# Shaping a minibinder for a bacterial thioredoxin-like protein

The target is a bacterial thioredoxin-like fold domain-containing protein, and the sequence here may be just one domain of it.

Target sequence: MTFGEGNKNVYVFVDLNCPACQHEFNFILKSAKSHQTKVTFIPVAFVKPKDSVDKAVALLSVIENKERQALLHRLIQNQPFSALITDSHTSNREGALALKANMTAFFEQPNPVTPYIVTLTERGYQRIGTTNRDTIEKIFVHSIPSASSMKQSEARDIQQR

The site combines helices and loops, with hydrophobic side chains lying among polar and positively charged ones. The binder is a helical miniprotein of 63 residues, which at first has no reliably predicted position on the target.

Starting binder: NYQEDYDFIMELFREARRILEESPPGDEEDEEEAQALIDIAEILARVLPFMMANPGIAAIYYN

A model of the two together, with the target as the first chain:
Amino acid sequence: MTFGEGNKNVYVFVDLNCPACQHEFNFILKSAKSHQTKVTFIPVAFVKPKDSVDKAVALLSVIENKERQALLHRLIQNQPFSALITDSHTSNREGALALKANMTAFFEQPNPVTPYIVTLTERGYQRIGTTNRDTIEKIFVHSIPSASSMKQSEARDIQQR
Amino acid sequence: NYQEDYDFIMELFREARRILEESPPGDEEDEEEAQALIDIAEILARVLPFMMANPGIAAIYYN
């Protein structure tokens, strides 16, 4: 789920039961807004395996971004929700596939700590797990436009090379 | 309670087995779902020992 606007992207891997993620959530959103940066939260699940999986799958199974944003706010505050895996035998294939992909990417990192923040900088992709607000702010300061923005420009300007 | 966490990991493996046993042979959607549950369970099983050693340090230095 993505918050904010702009041509810069910051990605934050989170576990919805991680105390650091819960504590810094609003600061991260404020920093993204202050720097006109889109922030995308990427759910993973390990802090409370059952509850974290249930929350992550529920969130990832919602398609509409505004509904994902609203649900994320509720889940990170530990508000009630309907668990799709443990409360029902209804298939959650899309949510499970997404969670598997997220966890594979996160746990392949050398030092996977949530919140884990990823963004493009002038020196390439920066990947850092941190709870320090000054460090978080510096990540937003150094973020630059994404490769997808450049790919769109490049596709439109093929004749102008 | 890490016993509950271990029991949940085993539940994911059992659910994946159930999907494959109840599925027609070669059903790619069911195979993908079952494999996703297996992969999630294997990741959780790998990280559980570090969580047991540091129950208050979620998401920090457990590789």

All structures and outcomes here come from comparing computer predictions, and none is measured. Each mutant is made from and judged against the working design, the best binder so far. Mutations are always in the binder.

## 1. Position 36

Ala36, in helix 2, has no established target partner. What happens with tryptophan in place of Ala36?

Predicted affinity falls, and the mutation is dropped. The binder still lacks a dependable placement, so contacts cannot explain the loss.

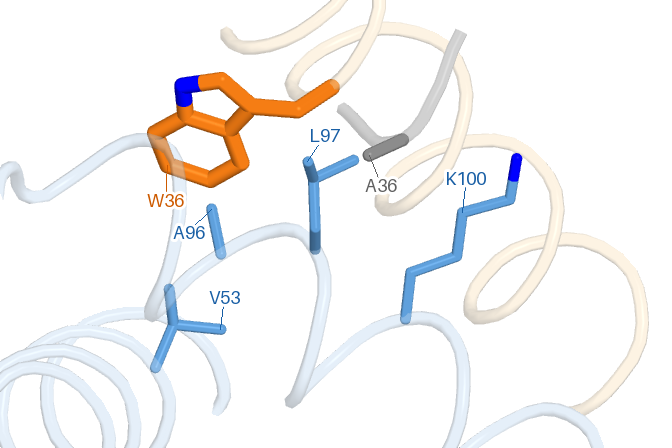
Tryptophan (orange) in place of Ala36 (gray), with the target's Val53, Ala96, Leu97 and Lys100 in blue. Throughout, dashed lines are the polar contacts of just the one model drawn; the text goes by what most predictions agree on, which may be fewer bonds.

## 2. Position 40

Ile40 lies a turn further along, its contacts equally uncertain. Does leucine in place of Ile40 make a difference?

It lowers predicted affinity, so isoleucine stays. The two side chains differ only in branching, which suggests that shape matters, though neither complex is clear enough to show how.

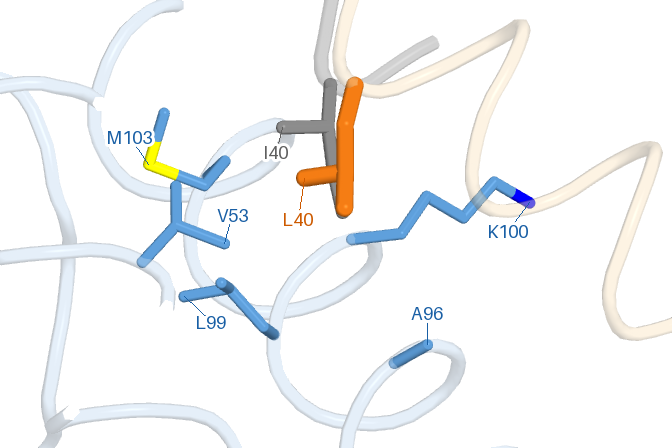
Leucine in place of Ile40, near the target's Leu99, Lys100 and Met103.

## 3. Position 44

Leu44, also in helix 2, has no assignable partner. How does tryptophan in place of Leu44 fare?

The mutant is set aside because predicted affinity falls. Its position remains unresolved, so crowding by the large ring is only a guess.

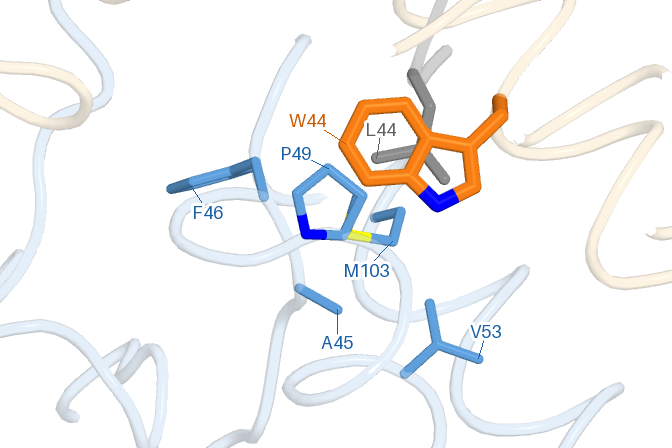
Tryptophan in place of Leu44, beside the target's Phe46, Pro49 and Met103.

## 4. Position 46

Arg46 is a charged helix 2 residue whose contacts are unknown. What follows from tryptophan in place of Arg46?

Predicted affinity is about level, and arginine is retained. No definite binding mode emerges, and indifference to so drastic a swap hints that this side chain contributes little.

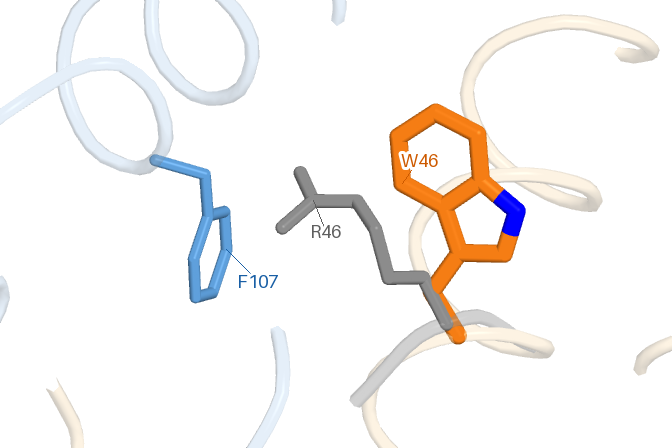
Tryptophan in place of Arg46, with the target's Phe107.

## 5. Position 63

Asn63 ends the binder in a loop and has no known partner. What does glutamine in place of Asn63 do?

Predicted affinity rises, and this mutant becomes the working design. The binder now settles where its contacts can be read. Gln63, one methylene longer than asparagine, makes no consistent contact itself, so the gain has no direct explanation.

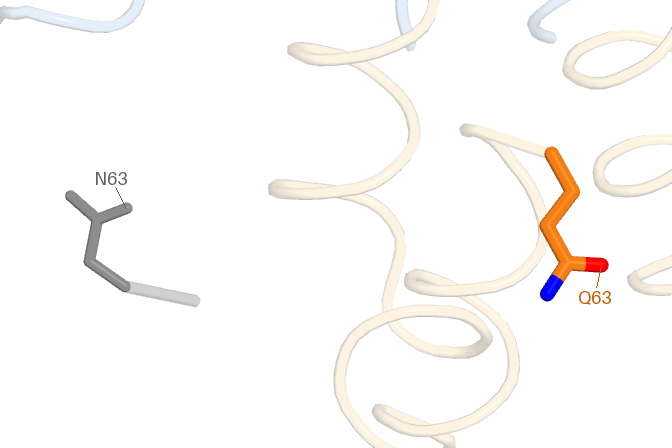
Glutamine in place of Asn63, with the binders overlaid and no target residue near enough to draw.

## 6. Position 43

Ile43, in helix 2, rests against the target's Met103 and Phe107. What is the effect of leucine in place of Ile43?

Predicted affinity falls, and Ile43 stays. The binder loses its clear placement. Both residues are hydrophobic, so this patch probably prefers the shape of isoleucine, which branches nearer the backbone.

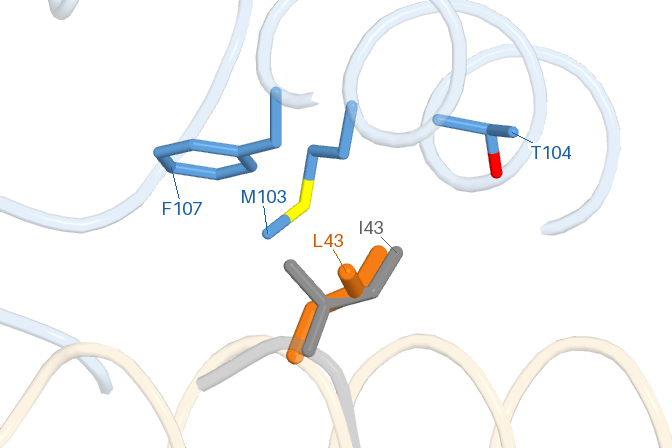
Leucine in place of Ile43, by the target's Met103, Thr104 and Phe107.

## 7. Position 39

Asp39, in helix 2, lies against the target's Lys100 and forms a salt bridge with it. How does glutamine in place of Asp39 compare?

Predicted affinity is essentially unchanged, and the mutation is not adopted. The binder shifts, with Gln39 still touching that lysine but without the charge pairing. The salt bridge therefore seems dispensable, at least when glutamine preserves the contact.

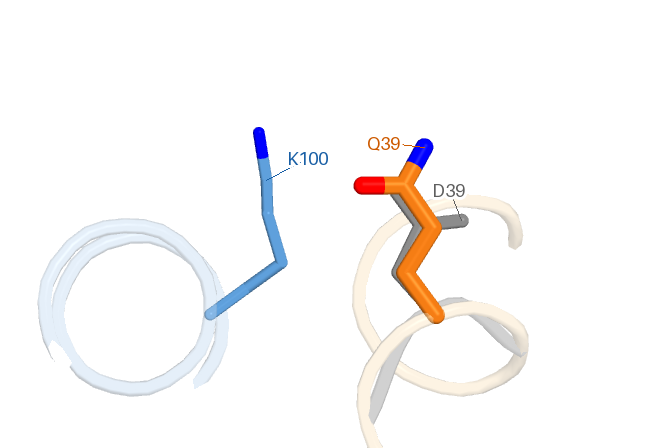
Glutamine in place of Asp39, next to the target's Lys100.

## 8. Position 5

Asp5, in helix 1, touches the target's Pro49. What comes of leucine in place of Asp5?

A fall in predicted affinity leaves the working design as it is. Leucine might seem a natural partner for a proline ring, yet the complex becomes uncertain. Perhaps aspartate helps through its charge, which generally suits the start of a helix.

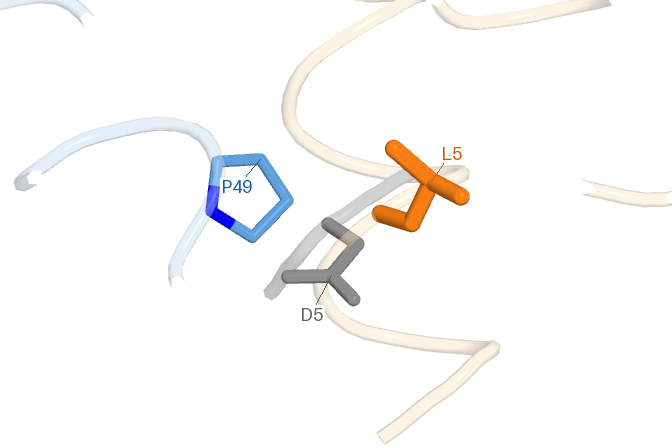
Leucine in place of Asp5, with the target's Pro49.

## 9. Position 15

Glu15, in helix 1, only grazes the target's His89. What happens with leucine in place of Glu15?

Predicted affinity rises, and Leu15 is carried forward. It nestles against the target's Ile85 and Thr90. The binder's Phe8 also gains contact with the target's Ile85 and Thr86, and the binder's Leu12 reaches that same isoleucine. Replacing the charge likely completes a nonpolar strip along helix 1.

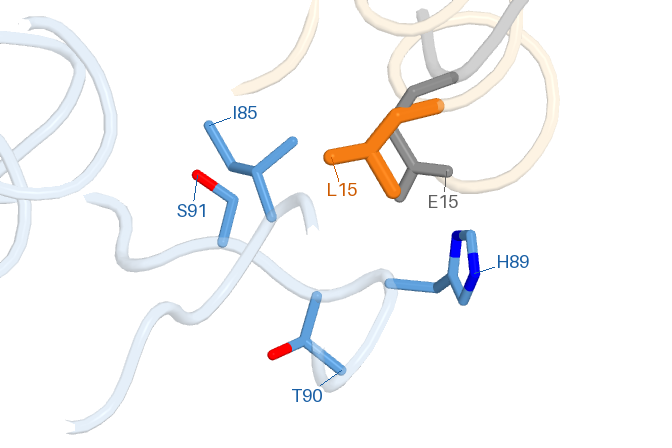
Leucine in place of Glu15, among the target's Ile85, His89, Thr90 and Ser91.

## 10. Positions 15, 32 and 62

Leu15 contacts the target's Ile85 and Thr90, Glu32 in helix 2 forms a salt bridge with the target's Arg93, and Tyr62 in the terminal loop has no regular partner. What results from tyrosine in place of Leu15, phenylalanine in place of Glu32 and glutamate in place of Tyr62?

Predicted affinity falls steeply, and all three are discarded. No trustworthy arrangement remains. Extra bulk at position 15 or the lost charge pair could be responsible, but the effects cannot be separated.

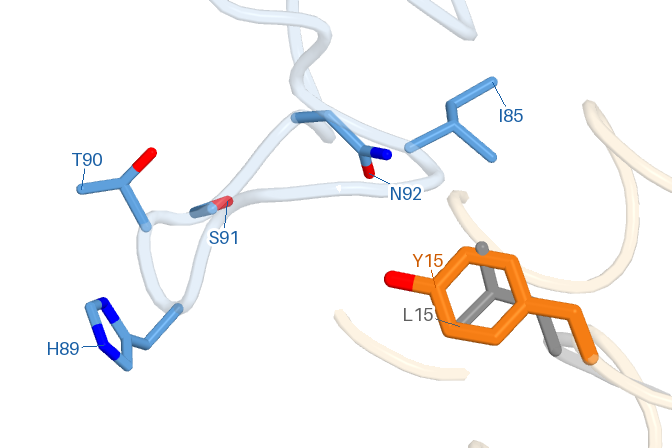
Tyrosine in place of Leu15, near the target's Ile85, His89 and Thr90.

## 11. Positions 18, 37 and 39

Arg18, in helix 1, leans on the target's His89 and hydrogen-bonds to its backbone. In helix 2, Leu37 meets the target's Ser91 and Ala96, while Asp39 pairs with the target's Lys100. What about serine in place of Arg18, valine in place of Leu37 and asparagine in place of Asp39?

The fall in predicted affinity is large, and none is kept. The binder can no longer be placed reliably. Since position 39 tolerates neutral glutamine, the shortened side chains at 18 and 37 are plausible causes, although asparagine is not cleared.

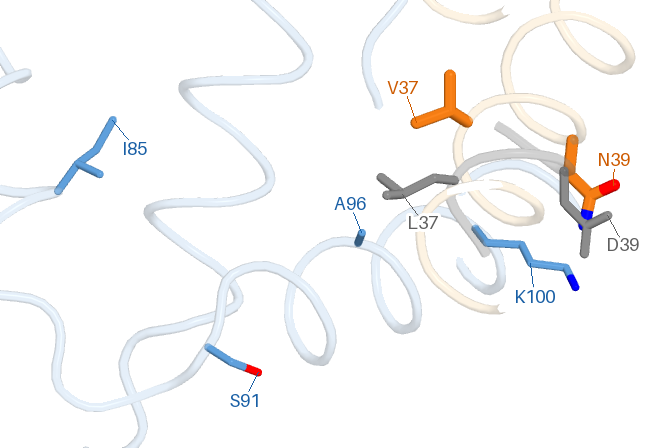
Valine in place of Leu37 and asparagine in place of Asp39, with the target's Ser91, Ala96 and Lys100.

## 12. Positions 8, 18 and 33

Phe8, in helix 1, sits among the target's Pro49, Lys50, Val53, Ile85 and Thr86. Arg18 bonds to the backbone of the target's His89, and Glu33 in helix 2 hydrogen-bonds to the target's Ser91 and touches its Arg93. How does the binder fare with tyrosine in place of Phe8, glutamine in place of Arg18 and glutamine in place of Glu33?

Predicted affinity falls, so the working design stands. Tyr8 keeps only the target's Pro49, Lys50 and Val53. Gln18 bonds to the backbone of the target's Asp87, Gln33 bonds to the target's Asn92, and the binder's Ile40 picks up the target's Ala96. Meanwhile the binder's Leu12 and Leu15 lose their partners. Weaker packing around the target's Ile85 may outweigh the new contacts, though no single mutation can be blamed.

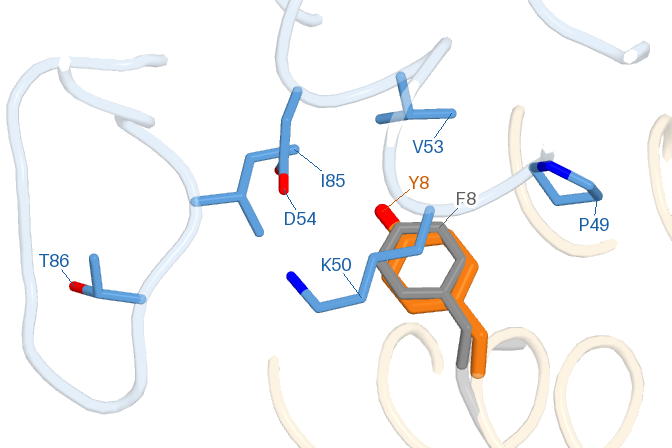
Tyrosine in place of Phe8, amid the target's Pro49, Lys50, Val53, Ile85 and Thr86.

## 13. Positions 11, 15 and 33

Glu11, in helix 1, hydrogen-bonds to the target's His89. Leu15 covers the target's Ile85 and Thr90, and Glu33 engages the target's Ser91 and Arg93. What follows from arginine in place of Glu11, tryptophan in place of Leu15 and glutamine in place of Glu33?

This mutant is rejected as predicted affinity falls sharply. Its binding mode is unclear. Charge reversal, a bulky ring and the loss of an acid near the target's Arg93 could each contribute.

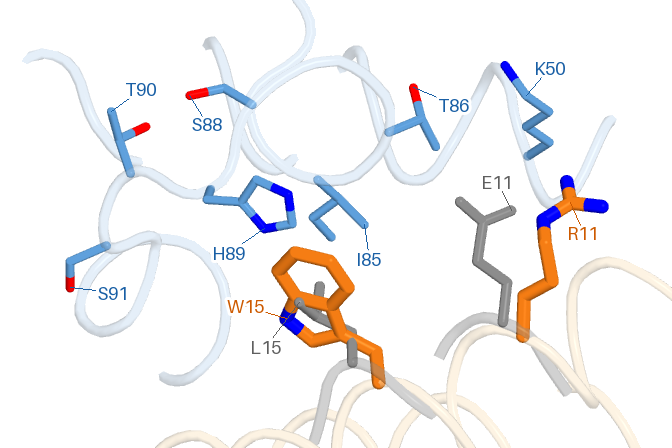
Tryptophan in place of Leu15 and arginine in place of Glu11, near the target's Ile85, Thr86, His89 and Thr90.

## 14. Position 11

Glu11 still has its hydrogen bond to the target's His89. What does tyrosine in place of Glu11 do on its own?

Predicted affinity falls a long way, and glutamate stays. Tyr11 loses the bond and merely brushes the target's Ile85 and Thr86. The binder's Phe8 separates from both, and its Leu15 leaves the target's Thr90. The ring may disturb its neighbours' packing while offering little in return.

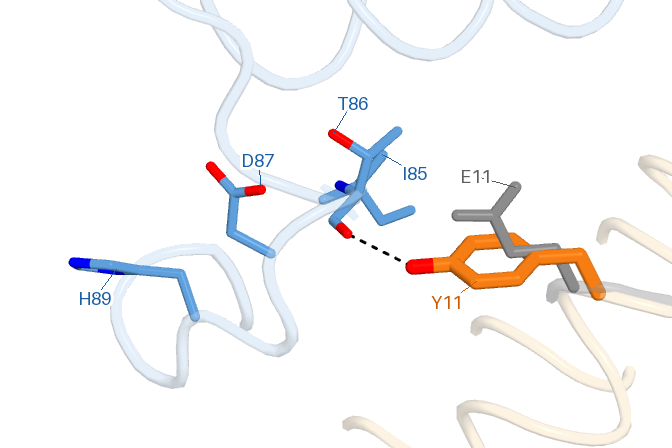
Tyrosine in place of Glu11, beside the target's Ile85, Thr86, Asp87 and His89.

## 15. Position 11

With the same bond to the target's His89 as the starting point, what is the effect of serine in place of Glu11?

Predicted affinity falls, though less than with tyrosine, and serine is not kept. Ser11 has no lasting contact, and the binder's Phe8 and Leu12 lose the target's Ile85. New interactions from the binder's Glu29, Asp30 and Glu33 to the target's Arg93 do not appear to compensate. Since small and large replacements both do worse, glutamate probably helps position helix 1.

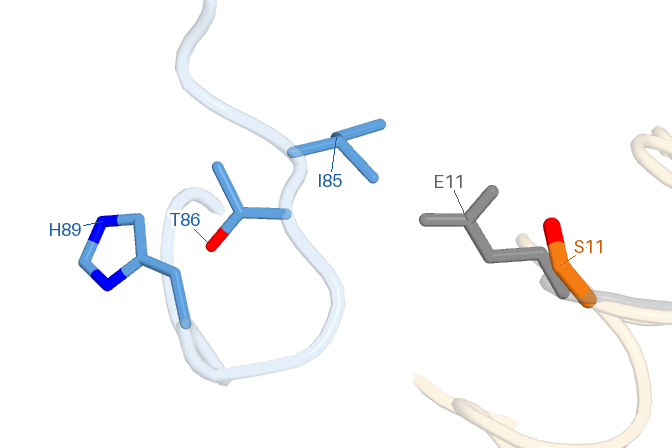
Serine in place of Glu11, with the target's Ile85, Thr86 and His89.

## 16. Positions 50, 57 and 61

Phe50 in helix 2 and Ile57 in helix 3 have no persistent target partners, while Tyr61 in helix 3 touches the target's Phe46. What results from isoleucine in place of Phe50, alanine in place of Ile57 and phenylalanine in place of Tyr61?

Predicted affinity rises sharply, and all three enter the working design. Phe61 lies against the target's Phe46, Phe107 and Pro112 and forms a backbone-to-backbone hydrogen bond with its Thr114. The binder's Tyr62 gains the target's Cys18, Pro19 and Phe46. Removing the hydroxyl plausibly lets the ring at 61 settle into nonpolar surroundings. Ile50 and Ala57 make no stable target contact but may help indirectly, so the credit belongs to the set.

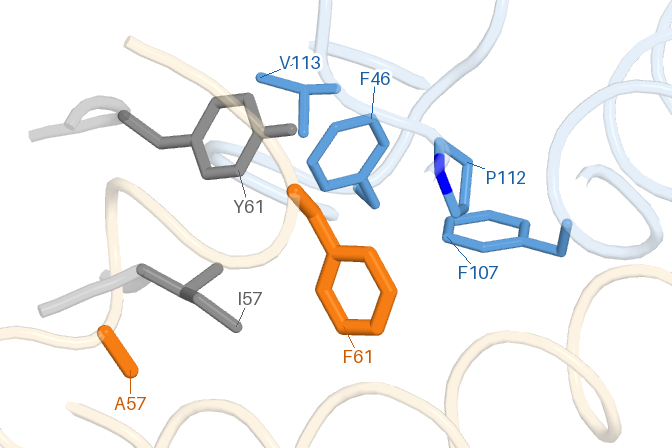
Phenylalanine in place of Tyr61 and alanine in place of Ile57 on overlaid binders, with the target's Phe46, Phe107, Pro112 and Val113.

## 17. Position 53

Ala53, late in helix 2, has no consistent contact with the target. How does arginine in place of Ala53 fare?

Predicted affinity falls heavily, so alanine remains. Arg53 finds no regular partner either, and the binder's Gln63 stops resting on the target's Thr131. The long, charged side chain might disturb how helix 3 and the tail sit, but the contacts explain little of so large a loss.

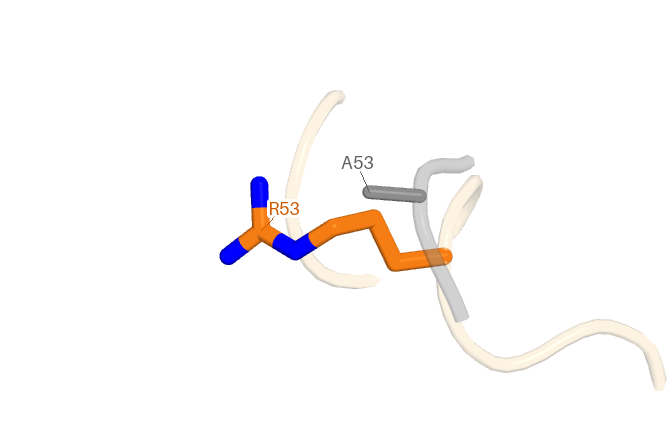
Arginine in place of Ala53, with no target residue near enough to draw.

## 18. Positions 5, 40 and 63

Asp5 touches the target's Pro49, and Ile40 fits against the target's Leu99, Lys100 and Met103. Gln63 now contacts the target's Val113 and Thr131, with hydrogen bonds to that threonine and, backbone to backbone, to the target's Thr114. What happens with asparagine in place of Asp5, alanine in place of Ile40 and asparagine in place of Gln63?

A large fall in predicted affinity rules the mutant out. The complex becomes ill defined. Each position has already proved sensitive alone, so the lost charge, reduced hydrophobic bulk and shorter reach may all matter.

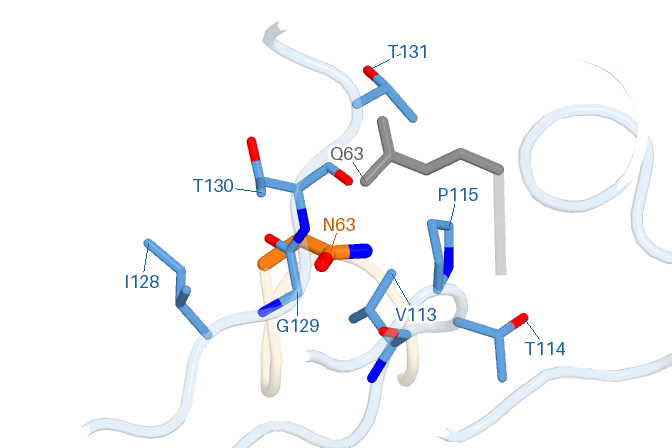
Asparagine in place of Gln63 on overlaid binders, near the target's Val113, Thr114 and Thr131.

## The resulting design

The best design is mutant 16. It carries leucine in place of Glu15, isoleucine in place of Phe50, alanine in place of Ile57, phenylalanine in place of Tyr61 and glutamine in place of Asn63. Its predicted affinity is far above that of the start, and its interface is modelled with confidence.

Final binder: NYQEDYDFIMELFRLARRILEESPPGDEEDEEEAQALIDIAEILARVLPIMMANPGAAAIFYQ

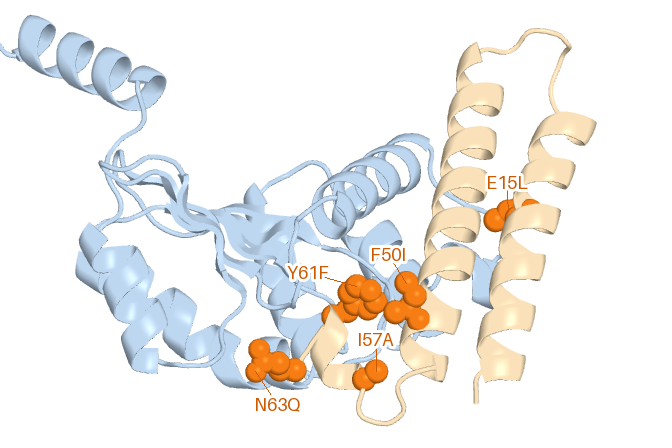
The final complex, with the target pale blue, the binder pale orange and side chains that differ from the start as orange spheres.

## What this target wants from a binder

The predictions favor hydrophobic side chains of closely matched size and shape. On helix 1, Phe8, Leu12 and Leu15 gather around the target's Ile85. On helix 2, small Ala36 and aliphatic Leu37, Ile40, Ile43, Leu44 and Val47 follow the target's surface from Ala96 to Phe107. Near the binder's end, the rings of Phe61 and Tyr62 meet the target's Phe46, while the backbones of Phe61 and Gln63 bond to the target's Thr114.

Around this core, the favored design keeps polar partners: Arg18 for the backbone of the target's His89, and Glu32 and Glu33 for the target's Ser91 to Arg93 stretch. The binder's Asp5 and Glu11 outperform the replacements tried, although Glu11 is not among the final contacts. The charge on its Asp39 appears optional.

The predictions disfavor tryptophan at binder positions 36 and 44, leucine at 40 and 43, and arginine at 53. Larger rings at 15 also look risky, though they appear only in combinations. Mutants that loosen helix 1 from the target's Ile85 and its neighbours lose predicted affinity even when they gain polar contacts elsewhere.